The surface that this small helical binder comes to cover on its target, a bacterial plasmid stabilization system protein, is made of part of a helix, several strands and nearby loops. It mixes hydrophobic side chains with polar and charged ones.

Target sequence: MKYQVKPIKPRLSEYLNRYNLFEKWEKAKNFLANDLSHPSLNFEKIILKSTVFYSFRIDKKYRGICVLNKGRMEIILFTNHYK

Starting binder sequence: MSEEELEELAEEMIAVLLRVAKKHKKESDEESEINKELSLLIERALEIIEAGGISDDLYDFAKNLRKFFKNNPELKKEAKAFEKIIKKLKKILQ

Every structure here is modelled, and every change in binding is a computed judgement of that model, not a measurement. Each candidate carries one or more swaps in the binder and is compared with the parent sequence, the best design so far.

## Candidate 1: positions 19 and 46

Binder Arg19 goes to Glu in helix 1, and Leu46 to Phe in helix 2. Neither has assignable contacts, because the starting design has no reliable placement on the target. Predicted binding is weaker. The placement stays uncertain, so contacts offer no explanation.

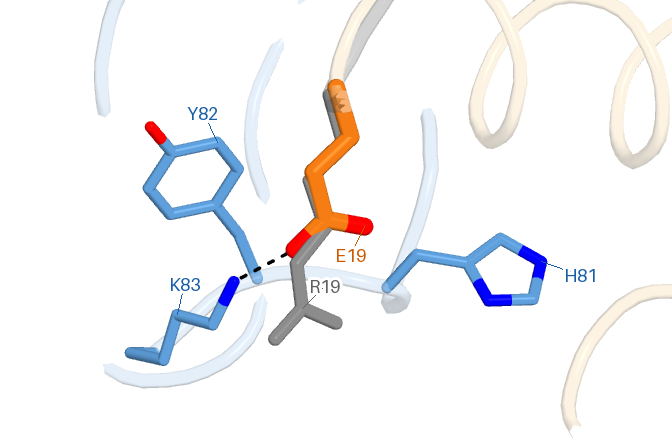
Arg19 to Glu near target His81, Tyr82 and Lys83, with the old side chain gray, the new one orange and target residues blue. Each close-up shows one of several predicted models, with close polar atoms joined by dashes; a bond that most other predictions lack is treated as absent in the text.

## Candidate 2: position 38

The swap is Leu38 to Arg, in helix 2 of the still unplaced binder. Computed binding goes down. A hydrophobic side chain has become a charged one, but without a dependable model the cause is unclear.

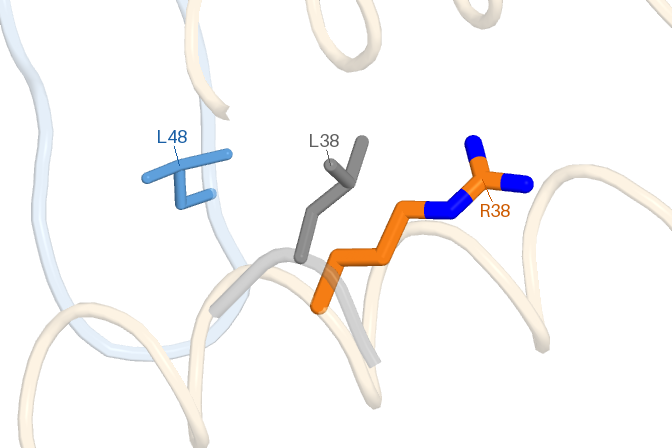
Leu38 to Arg near target Leu48.

## Candidate 3: positions 4, 12 and 18

Helix 1 takes Glu4 to Asp, Glu12 to Val and Leu18 to Glu, all at positions with no known partners yet. The result is weaker predicted binding. Again no clear pose emerges, and the starting design remains the parent sequence.

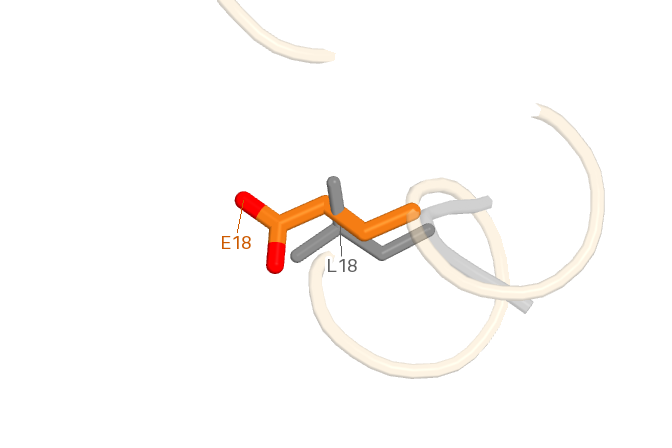
Leu18 to Glu, with the old binder overlaid on the new pose and no target residue near enough to draw.

## Candidate 4: positions 11 and 12

Two neighbouring acids in helix 1, neither with defined contacts, are replaced: Glu11 to Met and Glu12 to Ser. Predicted binding is stronger, and both swaps are kept. The binder now settles into place, with Met11 against target Tyr15 and Leu77, and Ser12 against target His81. Methionine plausibly suits that hydrophobic patch better than a charged glutamate, though the two swaps share the credit.

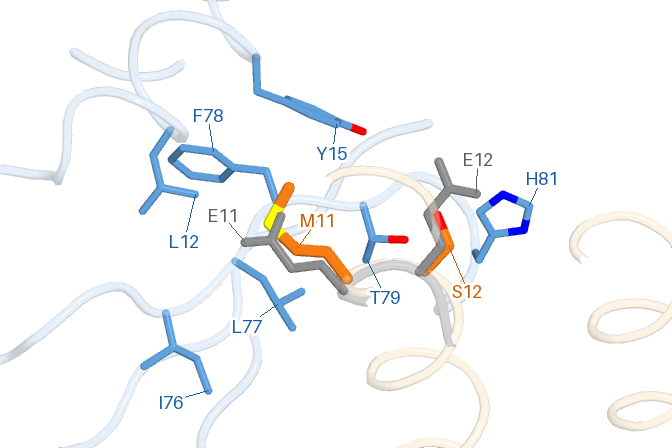
Glu11 to Met and Glu12 to Ser among target residues including Tyr15, Leu77 and His81.

## Candidate 5: position 12

Ser12, which rests on target His81, goes to Asn. Computed binding rises sharply, making this the parent sequence. Asn12 keeps that packing and hydrogen-bonds to target Thr79 and His81, while binder Ala15 gains contact with target Tyr82. The amide probably reaches polar partners that serine is too short to engage.

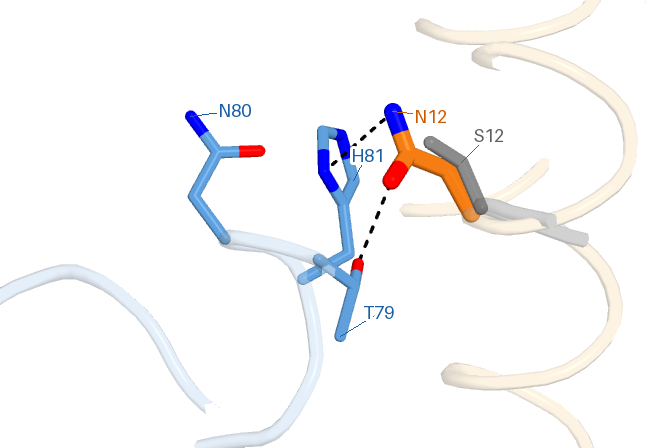
Ser12 to Asn beside target Thr79, Asn80 and His81.

## Candidate 6: position 15

Binder Ala15 sits against target Thr79, His81 and Tyr82, and the swap is Ala15 to Asn. Predicted binding is far weaker. The model no longer places the binder reliably, which suggests that this snug spot has no room for a larger, polar group.

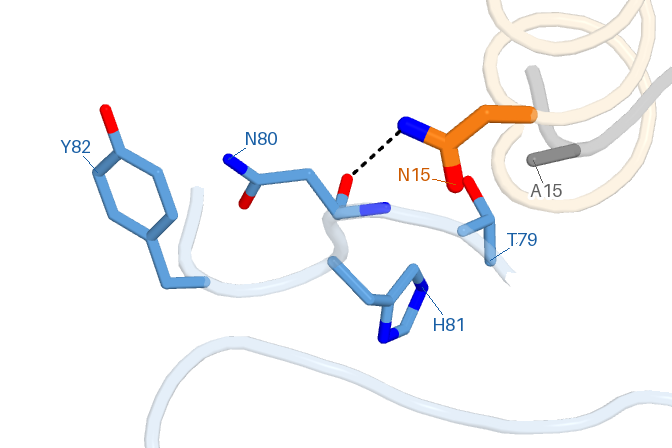
Ala15 to Asn beside target Thr79, Asn80, His81 and Tyr82.

## Candidate 7: positions 7 and 15

Glu7 to Met changes a residue that only grazes target Arg11, and Ala15 to His changes the one tucked against target Thr79, His81 and Tyr82. Computed binding drops steeply. The pose becomes uncertain. Crowding at position 15 would fit the previous candidate, although Met7 may contribute.

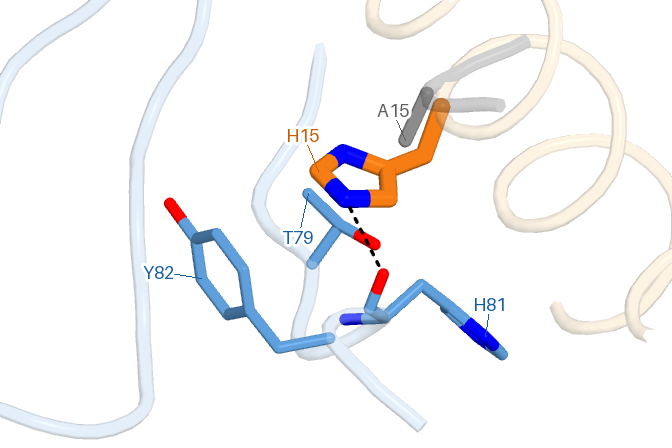
Ala15 to His beside target Thr79, His81 and Tyr82.

## Candidate 8: positions 16, 32 and 36

The swaps are Val16 to Ile, Ser32 to Phe and Lys36 to Asp. Val16 brushes target His81, and the other two, in helix 2, lightly touch target Lys49. Predicted binding is much weaker. The binder shifts: Phe32 meets target Val67, Asp36 forms a salt bridge with target Lys9, and Ile16 has no lasting partner. Binder Glu4 and Glu8 lose their contacts with the target helix, so the new interactions seem a poor exchange for the old pose.

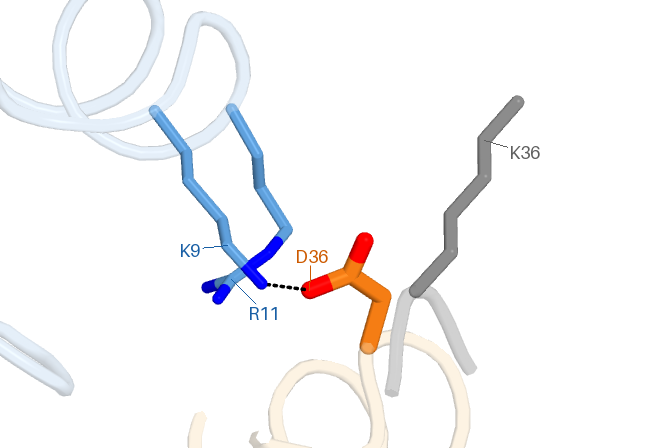
Lys36 to Asp near target Lys9 and Arg11, with the old binder overlaid on the new pose.

## Candidate 9: positions 4 and 85

Glu4 to Lys reverses a charge that pairs with target Arg18 but lies near the like-charged target Glu14. Ile85 to Ser, in helix 4, alters a residue packed on target His81. Computed binding falls a long way. Lys4 pairs with Glu14, but Ser85 lets go of His81, as does binder Ala15, and binder Leu38 leaves target Leu48. Lost packing around the histidine is a likely cause, though neither swap is tested alone.

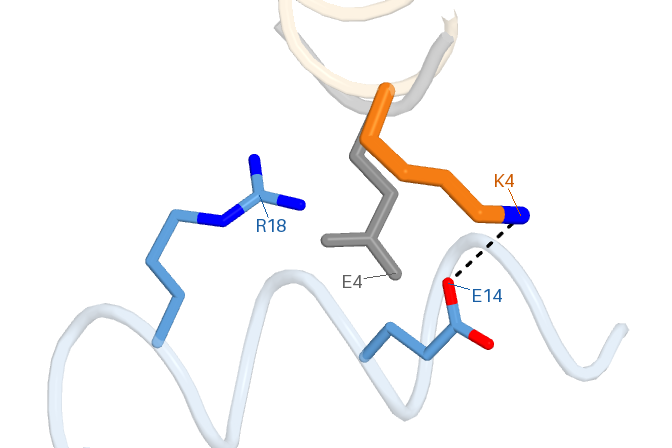
Glu4 to Lys beside target Glu14 and Arg18.

## Candidate 10: positions 11 and 15

Met11 to Phe changes the residue lying on target Tyr15 and Leu77, while Ala15 to Asn revisits the spot against target Thr79, His81 and Tyr82. Predicted binding is far weaker. No dependable pose remains. Asn15 does this on its own, so little can be learned about Phe11.

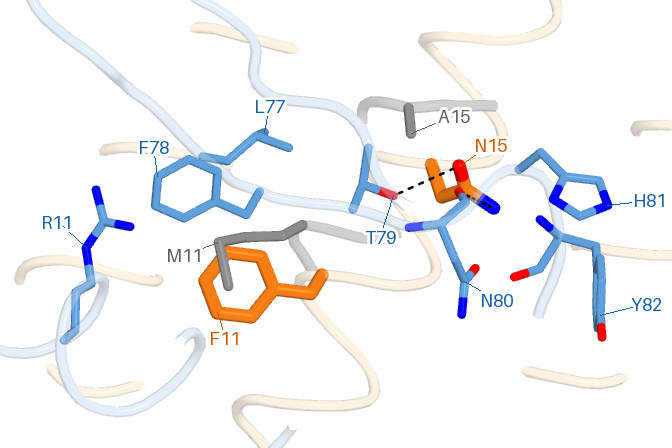
Ala15 to Asn and Met11 to Phe near target Arg11 and the stretch from Leu77 to Tyr82.

## Candidate 11: positions 12, 14 and 32

This candidate combines Asn12 to Phe, Ile14 to Ala and Ser32 to Gln. Asn12 hydrogen-bonds to target Thr79 and His81, Ile14 leans on target Leu77, and Ser32 skims target Lys49. Computed binding goes down heavily. The binder's placement turns unreliable, perhaps because phenylalanine cannot make those hydrogen bonds and alanine covers less of the leucine.

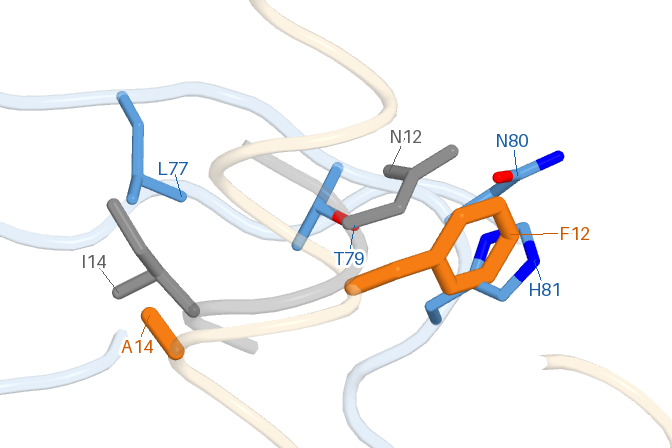
Asn12 to Phe and Ile14 to Ala near target Leu77, Thr79, Asn80 and His81, with the variant overlaid on the earlier pose.

## Candidate 12: position 12

Asn12 to Asp puts a charge on the residue bonded to target Thr79 and His81. Predicted binding is essentially unchanged, and the parent sequence keeps Asn. Asp12 makes the same contacts, suggesting that size and hydrogen bonding matter more here than charge.

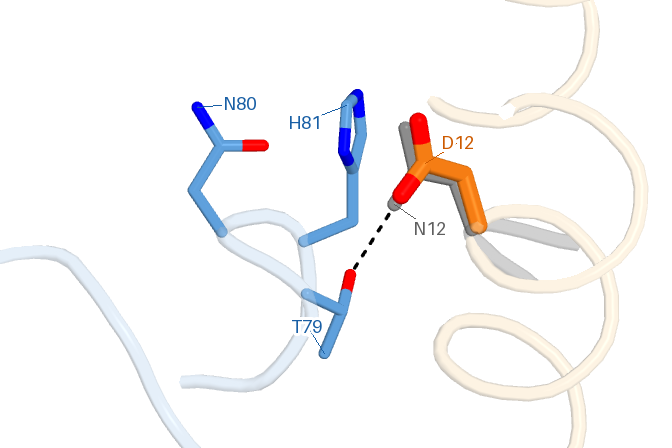
Asn12 to Asp beside target Thr79, Asn80 and His81.

## Candidate 13: positions 31 and 85

Glu31, which has no lasting target contact, goes to Trp, and Ile85, on target His81, goes to Leu. Computed binding goes up, and both swaps carry forward. Leu85 stays on the histidine, while Trp31 also finds no steady partner. Elsewhere, binder Asn35 gains hydrogen bonds to the backbone of target Ile47 and Lys49, and binder Ser39 to that of Lys49, though binder Glu50 loses its salt bridge with target Arg11. Helix 2 may be better seated, but which swap is responsible is unclear.

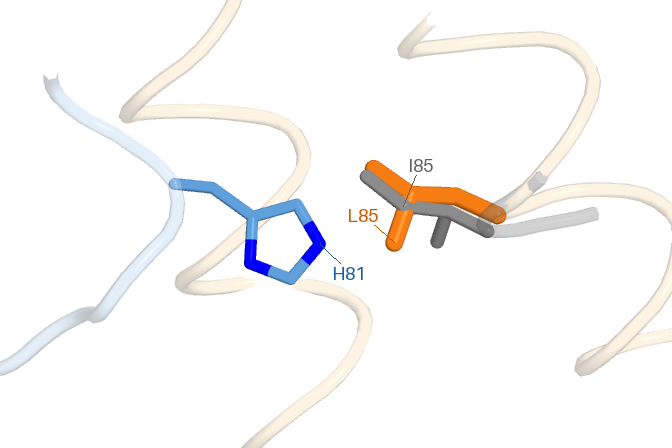
Ile85 to Leu beside target His81.

## Candidate 14: positions 19 and 85

Binder Arg19 hydrogen-bonds to the backbone of target His81 and lies on target Tyr82, while Leu85 rests on His81. The swaps are Arg19 to Ser and Leu85 to Ala. Predicted binding weakens. Ser19 bonds to the backbone of target Lys83 instead, and Ala85 still touches the histidine. Binder Glu50 regains target Arg11, but Asn35 loses its bond to target Ile47. Thinner cover over His81 may be the cost, as with Ser85.

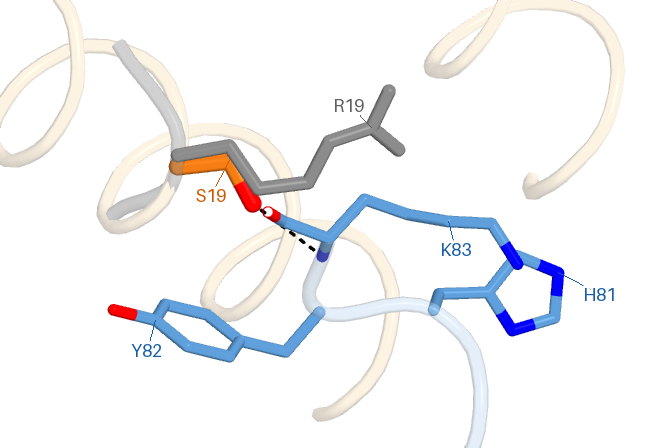
Arg19 to Ser near target His81, Tyr82 and Lys83.

## Candidate 15: positions 4, 18 and 19

Here the swaps are Glu4 to Thr, Leu18 to Ile and Arg19 to Lys. Glu4 pairs with target Arg18, Leu18 nestles among target Ile46, Phe53, Ile65 and Tyr82, and Arg19 engages target His81 and Tyr82. Computed binding goes down. Thr4 only grazes its neighbours, Ile18 keeps the same partners, and Lys19 contacts target Tyr82 and Lys83. Binder Ala15 loses His81 and Tyr82, so even similar side chains may disturb the close fit of helix 1.

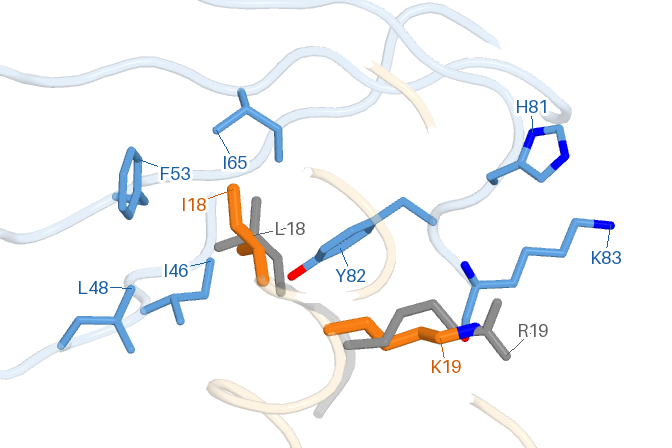
Leu18 to Ile and Arg19 to Lys among target residues including Ile46, Phe53, Ile65, Tyr82 and Lys83.

## Candidate 16: positions 18 and 36

Leu18 to Tyr alters the residue in the hydrophobic cluster of target Ile46, Phe53, Ile65 and Tyr82. Lys36 to Asp alters one lying against the like-charged target Lys49. Predicted binding is much weaker. The binder adopts another pose, with Tyr18 on target Phe53 and Ile76 and Asp36 out of steady contact. Tyrosine may be too bulky, but Asp36 also appears in the displaced candidate 8, so either could be responsible.

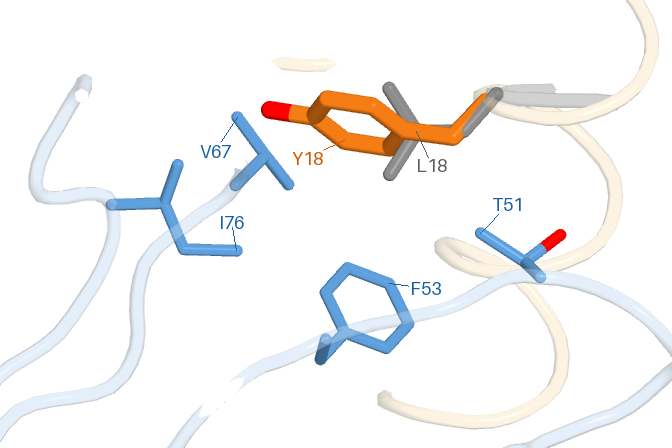
Leu18 to Tyr near target Thr51, Phe53, Val67 and Ile76, with the old binder overlaid on the new pose.

## Candidate 17: positions 19, 49 and 81

Arg19 to Ser is combined with Ile49 to Leu and Ala81 to Asp. Arg19 contacts target His81 and Tyr82, Ile49 lies on target Arg11, and binder Ala81, in helix 4, has no regular partner. Predicted binding is stronger, and all three swaps enter the parent sequence. Ser19 bonds to the backbone of target Lys83, Leu49 stays on Arg11, and binder Glu50 recovers its salt bridge there. Binder Asp81 now touches and hydrogen-bonds to target His81, while Asn12 gives up its own bond to that residue. The added helix 4 contact may help, though no swap is isolated. Ser19's presence here also points to Ala85 as the likelier liability in candidate 14.

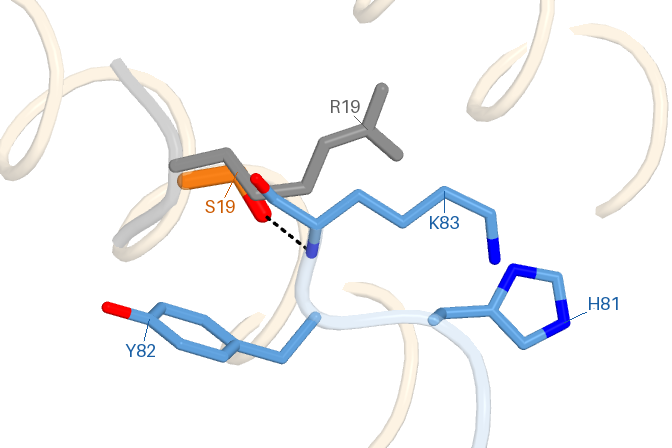
Arg19 to Ser beside target His81, Tyr82 and Lys83.

## Candidate 18: position 4

Glu4 to Ala removes the acid lying between target Arg18 and Glu14. Computed binding holds about level, and Glu4 is retained. Ala4 scarcely reaches either residue. Attraction to the arginine and repulsion from the glutamate may roughly cancel.

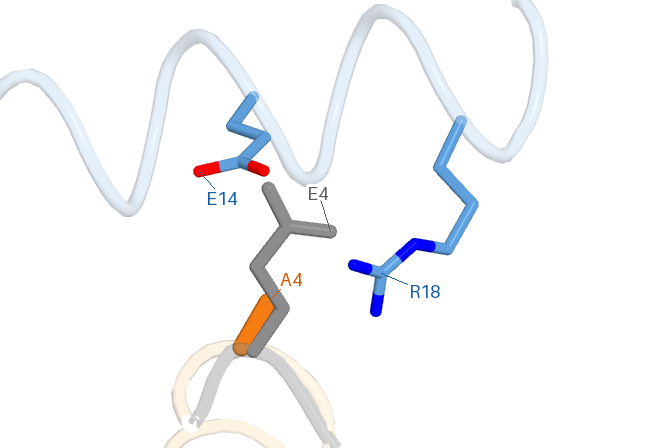
Glu4 to Ala beside target Glu14 and Arg18.

## What this target wants

Candidate 17 is the best design overall, with a confidently modelled interface and far stronger predicted binding than the start.

Final binder sequence: MSEEELEELAMNMIAVLLSVAKKHKKESDEWSEINKELSLLIERALEILEAGGISDDLYDFAKNLRKFFKNNPELKKEAKDFEKLIKKLKKILQ

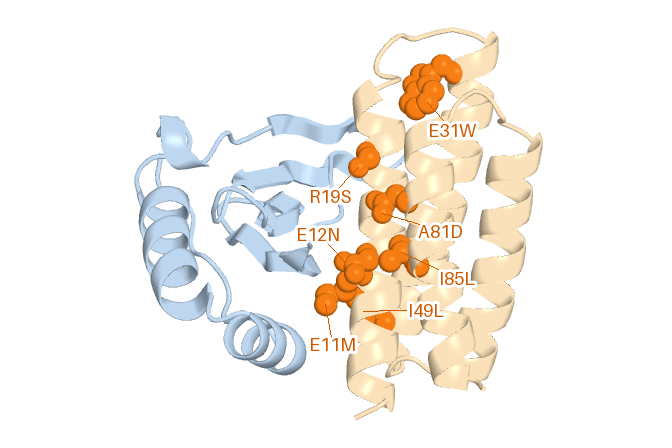
The whole final complex, with the target pale blue, the binder pale orange and side chains that differ from the start as orange spheres.

The predictions favor an interface built on binder helix 1. They point to hydrophobic Met11 and Ile14 over target Leu77, a compact hydrogen-bonding Asn or Asp at position 12 by target Thr79 and His81, and a small Ala at position 15. Leu18 fills the cluster of target Ile46, Phe53, Ile65 and Tyr82. The clearest evidence is for positions 12 and 15, where single swaps have large computed effects.

Around that core, the favored model has helix 2 bonding to the target backbone through Asn35 and Ser39 and pairing Glu50 with target Lys9 and Arg11. Helix 4 meets target His81 with polar Asp81 and hydrophobic Leu85, while the salt bridge from binder Glu4 appears dispensable.

Above all, the predictions argue against enlarging position 15. More tentatively, since these swaps come with others, they disfavor an aromatic ring at position 12 or 18, Asp at position 36 and a small side chain at position 85.